Scientist: The target is a bacterial GNAT family N-acetyltransferase: MAATPESIKVEPVAWLHPDAQAMRAQLSEELGARYLDRESIPNHLPREFFVDEVSVLFVAIARVQGLSIGHIALRRLGEEVELKNMYVARPLRGAGVAMRLLEAAETFAERRDVPRIILQTGDRQPEAVRFYLRMGYQRIPIYEPYQNLSYSNCFEKRFSN

The starting design is a 73-residue minibinder: MSEDLTFLALLAFLIKMYKQMSPETKKNMKKIVRKFIKKYGLDVEKYEKEFKGKSLPKVLAEIAVEIFKKIKR

Predicted starting complex, target first:
């Protein structure tokens, strides 16, 4: 049986926490494999595609029995707050870890009176698209810096108040 | 999949990133492996010796095979 929601622990951590860095590296490797044959991907992606220490607002790790197995971040993008680097270790996908990570990020944003969270995901991540729709996110037009990546799916979730 | 098989799969997955993991996470991975050694009645002295002389991925692979045999019962 997969882990239950009660056994999943979500903890805010520093951007440079070793496990957070490891999760982001694994995500990057996995995404690279999904888009390897896409000829329109530039050799050097714009700096604005990536979170850094200056733009990061929130990072959390999901753990099961002390093992770090999930990651989420929020960053400032212009006047917006953008969700980045959602990742769950493959053996625990479908067990509610992504939902727990998203709830932590949304709670952080709501407590700071952020009016919405935006996000971008690619066309080879249909599971991510289904997940965000189920979590109450709605499609929006592709926003900067992704407007030249026509395969992007962009979403928002607005908070009450 | 049983909860134990899920944790074994998770450990195998995280081994790819072992060198990058925090000392705390590395310690927790070893703790879970030791728990499985005891739970499934595996040879404690053998595997404690192997922790000193082998990398964690090799020890985990050996343990996974033995646990799989016992779960089939």
């Amino acid at each position: 049986m997969a882990a239950t929601p009660e056994s999943i622990k979500v903890e805010p951590v520093a951007w440079l926490h070793p496990d957070a860095q490891a999760m982001r590296a694994q995500l990057s490797e996995e995404l690279g494999a999904r888009y390897l044959d896409r000829e329109s991907i530039p050799n050097h992606l714009p700096r604005e595609f990536f979170v850094d220490e200056v733009s990061v607002l929130f990072v959390a790790i999901a753990r099961v029995q002390g093992l770090s197995i999930g990651h989420i971040a929020l960053r400032r993008l212009g006047e917006e707050v953008e969700l980045k680097n959602m990742y769950v270790a493959r053996p625990l996908r479908g067990a509610g870890v992504a939902m727990r990570l998203l709830e932590a990020a949304e709670t952080f944003a709501e407590r700071r009176d952020v009016p919405r969270i935006i996000l971008q995901t690619g066309d080879r991540q249909p599971e991510a698209v289904r997940f965000y729709l189920r979590m109450g996110y709605q499609r929006i037009p592709i926003y900067e810096p992704y407007q030249n990546l026509s395969y992007s799916n962009c979403f928002e979730k607005r908070f009450s108040n | 999949m049983s909860e134990d098989l899920t944790f074994l799969a998770l450990l195998a997955f995280l081994i790819k990133m072992y060198k990058q993991m925090s000392p705390e996470t590395k310690k927790n991975m070893k703790k879970i492996v030791r728990k499985f050694i005891k739970k499934y009645g595996l040879d404690v002295e053998k595997y404690e010796k192997e922790f000193k002389g082998k990398s964690l991925p090799k020890v985990l692979a050996e343990i996974a095979v033995e646990i799989f045999k016992k779960i089939k019962r």

Where do they meet?

Colleague: All structures and binding outcomes here are computed, not measured. The binder's first helix lies across a largely nonpolar target patch including Met23, Leu67, Ile69, Tyr87, Ala89 and Pro91. The following loop and second helix reach target Asp19, Gly66 and Leu67.

Scientist: What do Met1Pro and Val65Glu do to the binder?

Colleague: Predicted binding is unchanged. Binder position 1, at the chain's tip, hardly reaches the target, and position 65 in the fourth helix makes no lasting contact. The starting design stays.

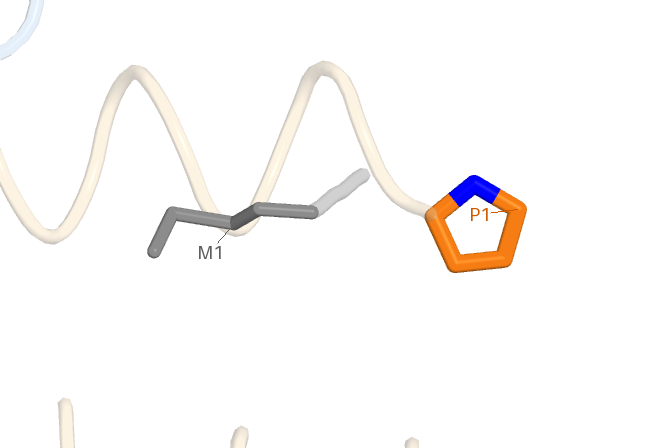
Met1Pro, with no target residue near enough to draw; close-ups show old side chains gray, new ones orange and target residues blue. The close-ups each come from a single predicted structure, whose polar contacts are dashed; the text goes by what most predictions agree on, which may be fewer bonds.

Scientist: And Phe7Ile, in the first helix?

Colleague: The modelled interface improves, making this the best design so far. Phenylalanine rests against target Val64 and Gln65, while isoleucine touches only Gln65. A smaller side chain may let the helix settle better, though the contacts alone don't explain the gain.

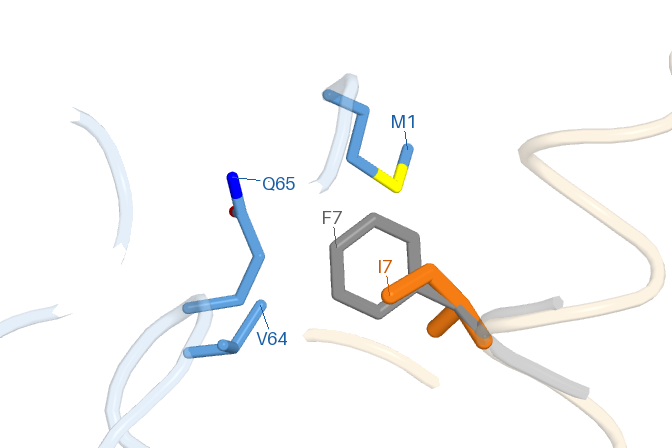
Phe7Ile with target Met1, Val64 and Gln65.

Scientist: What about Leu14Tyr, further along that helix?

Colleague: The mutant is predicted to bind worse. Tyrosine keeps leucine's contacts with target Leu67 and Ile69, adds Met23, and hydrogen-bonds to the backbone of Ser68 and Ile69. But binder Leu11 loses target Leu67, so the ring may be crowding the interface.

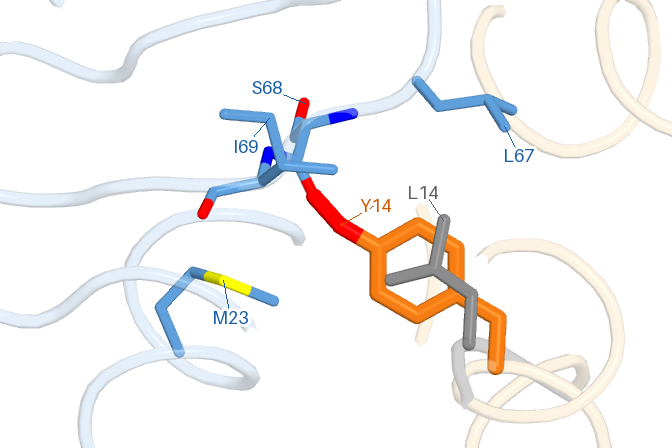
Leu14Tyr with target Met23, Leu67, Ser68 and Ile69.

Scientist: Suppose Ser2Thr comes with Ile7Phe?

Colleague: Predicted binding is reduced. Binder position 2 stays clear of the target. The restored phenylalanine regains target Val64, while binder Leu14 loses target Ile69. That fits the earlier preference for isoleucine, although two changes are involved.

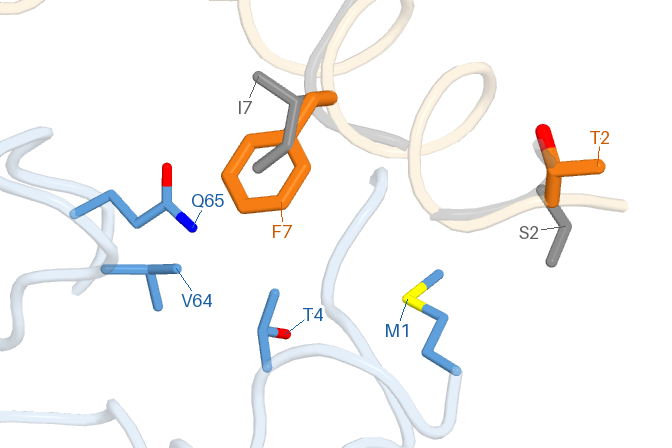
Ile7Phe, from the mutant also carrying Ser2Thr, with target Met1, Thr4, Val64 and Gln65.

Scientist: How does Met17Asn fare?

Colleague: It is a poorer predicted binder. Methionine reaches from the first helix to Ala22, Met23 and Gln26 on a target helix. The shorter, polar asparagine offers only a hydrogen bond to Gln26, which apparently cannot replace that packing.

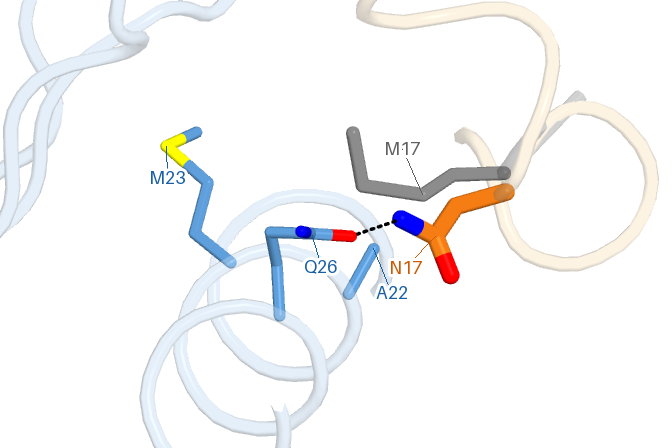
Met17Asn with target Ala22, Met23 and Gln26.

Scientist: And Ile7Gln together with Leu14Phe?

Colleague: The modelled interface deteriorates. Glutamine hydrogen-bonds to target Gln65 and touches Met1, while phenylalanine adds target Ser68 to leucine's contacts. Binder Leu11 again loses target Leu67, as it does with tyrosine at 14. Ring size is a plausible culprit, but neither change is isolated.

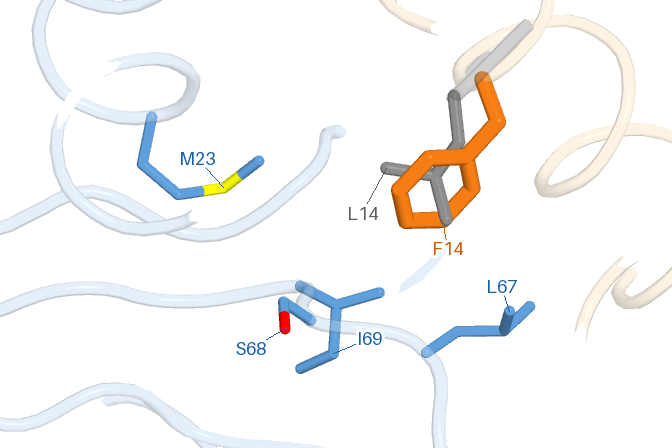
Leu14Phe with target Met23, Leu67, Ser68 and Ile69.

Scientist: What happens with Thr6Arg and Met21Tyr?

Colleague: Predicted binding is improved, and both join Ile7 in the best design so far. Threonine only grazes target Pro91 and Leu92, whereas the longer arginine lies against Pro91 and hydrogen-bonds to its backbone. In the loop, tyrosine keeps methionine's contact with target Asp19 and adds a hydrogen bond to the Ser68 backbone. Binder Lys16 also gains a salt bridge with target Glu29. Either change, or both, could be responsible.

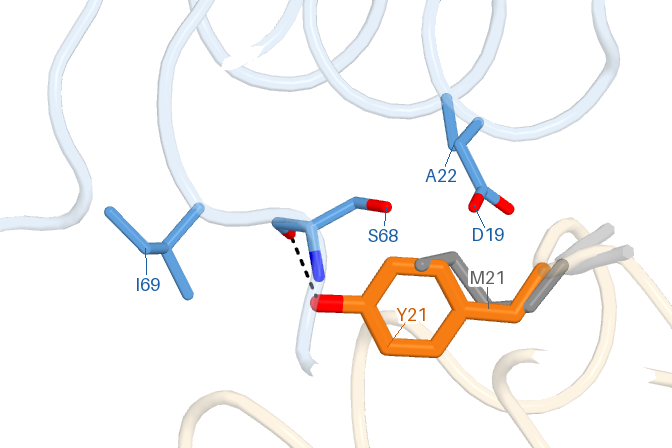
Met21Tyr with target Asp19, Ala22, Ser68 and Ile69.

Scientist: What does Val65Glu do alone?

Colleague: Predicted binding stays about level. Neither side chain engages the target from the fourth helix, so the added charge seems immaterial. Valine stays.

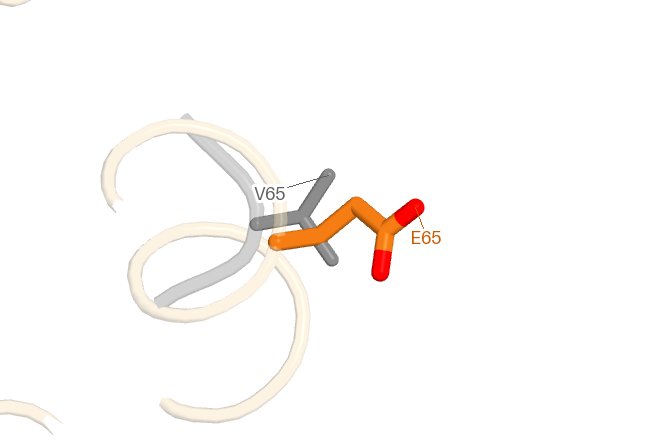
Val65Glu, with no target residue near enough to draw.

Scientist: And Gln20Ala, at the end of the first helix?

Colleague: The mutant is about as likely to bind, by the model, and isn't kept. Both residues touch target Ala22, suggesting that glutamine's amide contributes little.

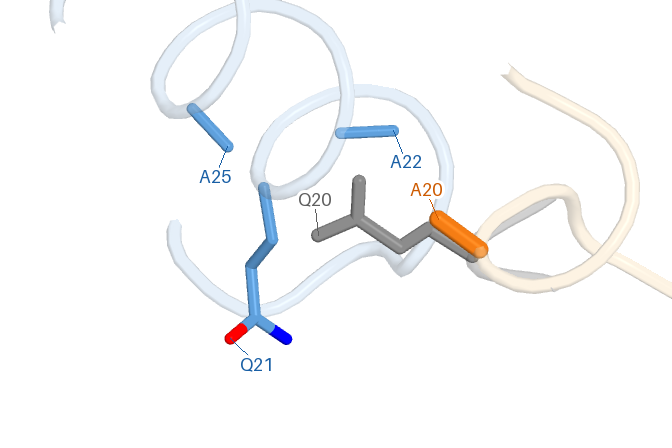
Gln20Ala with target Gln21, Ala22 and Ala25.

Scientist: What about Thr25Asn, in the second helix?

Colleague: Predicted binding is sharply reduced. Threonine hydrogen-bonds to target Asp19 and Arg63 while resting against Leu67. Asparagine still touches Asp19 and bonds to the Ser68 backbone, but loses all three original interactions, and the salt bridge to target Glu29 goes too. Threonine's compact pairing of hydroxyl and methyl seems to suit this partly polar, partly greasy spot.

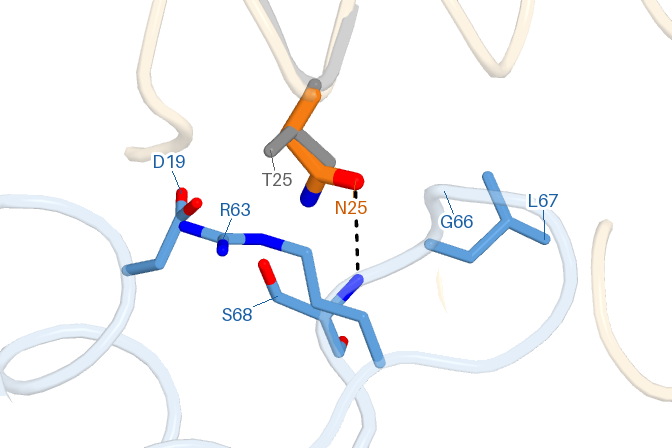
Thr25Asn with target Asp19, Arg63, Gly66, Leu67 and Ser68.

Scientist: Does Ile63Val matter?

Colleague: Predicted binding is essentially unchanged, so isoleucine stays. This binder position is also in the fourth helix, and neither residue has a lasting contact with the target.

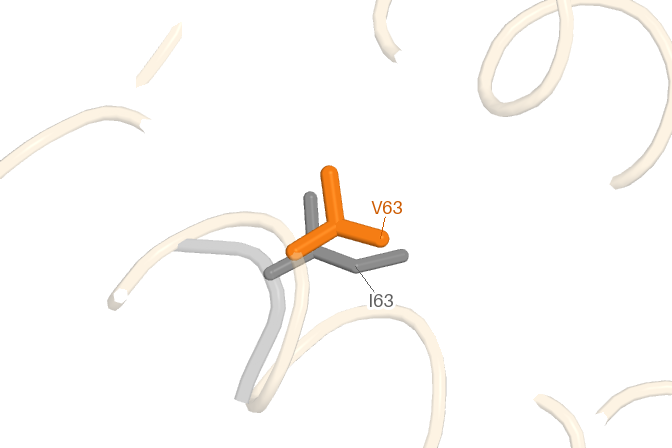
Ile63Val, with no target residue near enough to draw.

Scientist: How about Met17Lys?

Colleague: It is predicted to bind worse. Lysine keeps target Gln26 and forms a salt bridge with Glu29, but gives up Ala22 and Met23. Binder Arg6 and Ala9 also leave target Pro91. As with asparagine, a polar interaction seems a poor trade for methionine's nonpolar packing.

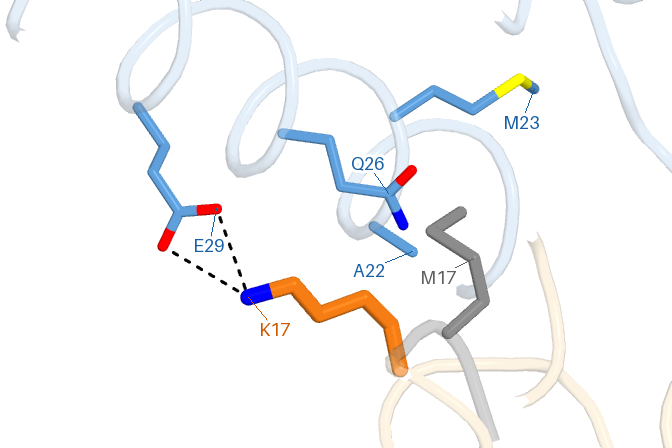
Met17Lys with target Ala22, Met23, Gln26 and Glu29.

Scientist: And Phe13Leu, midway along the first helix?

Colleague: This mutant is less likely to bind, by the model. Phenylalanine meets target Tyr87 and Ala89, but leucine reaches only Ala89, and binder Lys16 loses its salt bridge. The broad ring probably fills space that leucine cannot.

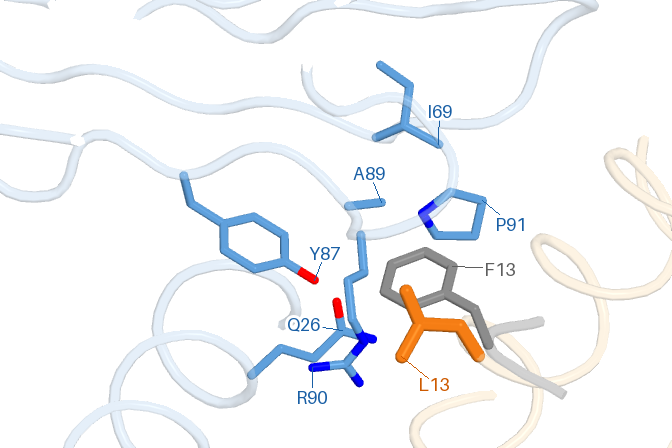
Phe13Leu with target Gln26, Tyr87, Ala89 and Pro91.

Scientist: What if Phe13Met is paired with Met29Leu?

Colleague: The modelled interface deteriorates greatly. Methionine at 13 trades target Tyr87 for Pro91. In the second helix, leucine only brushes target Leu67, which Met29 packs against. Binder Tyr21 also loses its hydrogen bond to target Ser68. The blame can't be divided between the changes.

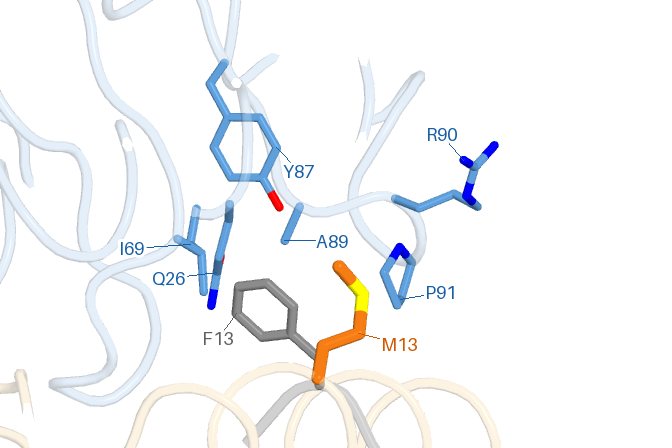
Phe13Met with target Gln26, Tyr87, Ala89 and Pro91.

Scientist: And Phe13Met with Ile7Phe?

Colleague: That is a far poorer predicted binder. Methionine again misses target Tyr87, though its backbone hydrogen-bonds to Gln26. Phe7 leans on target Met1, which Ile7 now scarcely reaches, and binder Arg6 loses its bond to target Pro91. Given the earlier results at both positions, each may contribute.

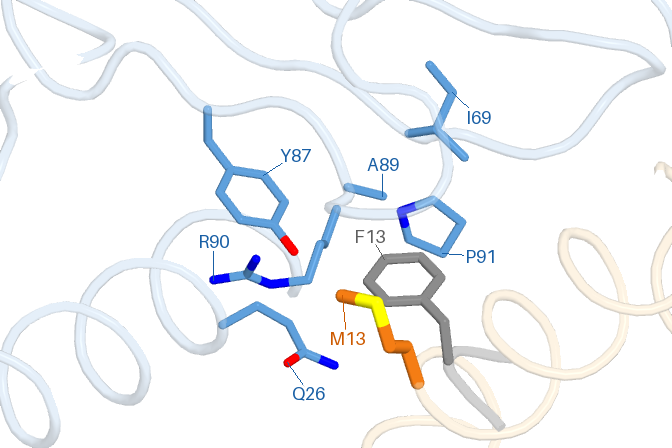
Phe13Met with target Gln26, Tyr87, Ala89 and Pro91.

Scientist: What about Phe13Tyr with Met29Leu?

Colleague: The mutant is predicted to bind much worse. Tyrosine hydrogen-bonds to target Tyr87 and touches Gln26, Ala89, Arg90 and Pro91, while Leu29 keeps contact with target Leu67. Yet binder Arg6 and Ala9 both lose target Pro91. The extra hydroxyl may displace the helix, but the change at 29 could also be responsible.

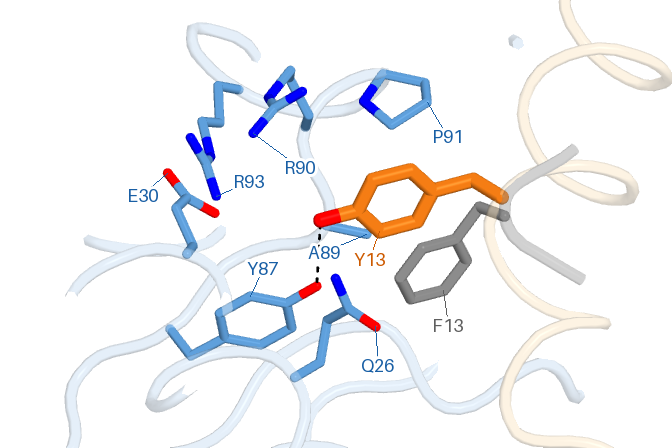
Phe13Tyr with target Gln26, Tyr87, Ala89, Arg90 and Pro91.

Scientist: How does Ser22Ala fare, in the loop?

Colleague: Predicted binding is reduced. Alanine keeps the contact with target Pro18 and the backbone hydrogen bond to Asp19, but lacks the hydroxyl for serine's side-chain bond to Asp19. The first helix's contacts with target Pro91 also go, so that hydroxyl may help position the whole binder.

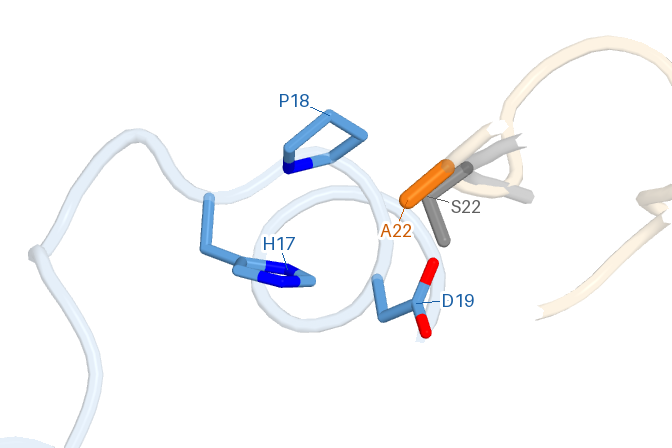
Ser22Ala with target His17, Pro18 and Asp19.

Scientist: And Asn28Val, in the second helix?

Colleague: Predicted binding barely moves, and asparagine stays. Valine gives up the hydrogen bond to the backbone of target Gly66, but still touches that residue and adds Leu67. The exchange appears roughly even.

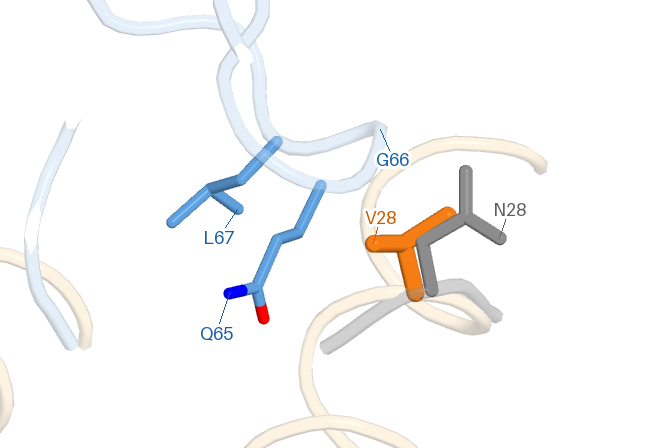
Asn28Val with target Gln65, Gly66 and Leu67.

Scientist: Which design comes out best overall?

Colleague: The one carrying Thr6Arg, Phe7Ile and Met21Tyr. It is predicted to bind far better than the starting design, and its interface is modelled with confidence.

Its sequence is: MSEDLRILALLAFLIKMYKQYSPETKKNMKKIVRKFIKKYGLDVEKYEKEFKGKSLPKVLAEIAVEIFKKIKR

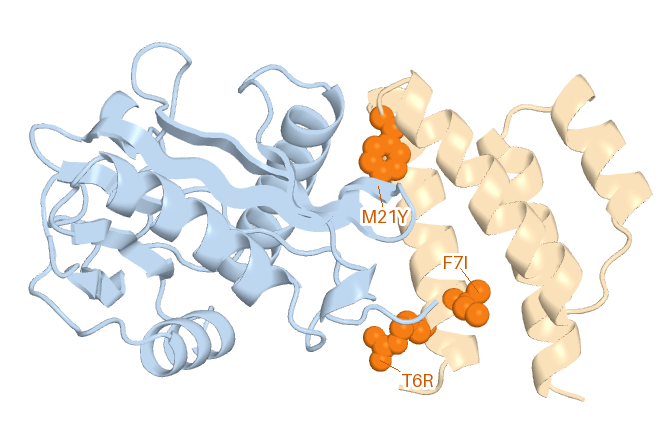
The final complex, with the target pale blue, the binder pale orange and side chains that differ from the start as orange spheres.

Scientist: So what does this target want from a binder?

Colleague: The predictions favor a well-fitted nonpolar face on the first helix: Phe13 against target Tyr87 and Ala89, Leu14 against target Leu67, and Met17 across target Ala22, Met23 and Gln26. They also favor small hydroxyl side chains at binder positions 22 and 25, both bonding to target Asp19, with Thr25 also reaching Arg63. Arg6 and Tyr21, favored as a pair, bond to the target backbone at Pro91 and Ser68, and isoleucine is preferred over phenylalanine at 7.

The predictions argue against aromatic rings at binder position 14, polar or charged residues at 17, and replacing Phe13, Ser22 or Thr25. Met29 is best retained, though its change never appears alone. Binder positions 20, 28, 63 and 65 tolerate the changes tried. Extra hydrogen bonds or salt bridges tend not to help in the model when they cost existing packing.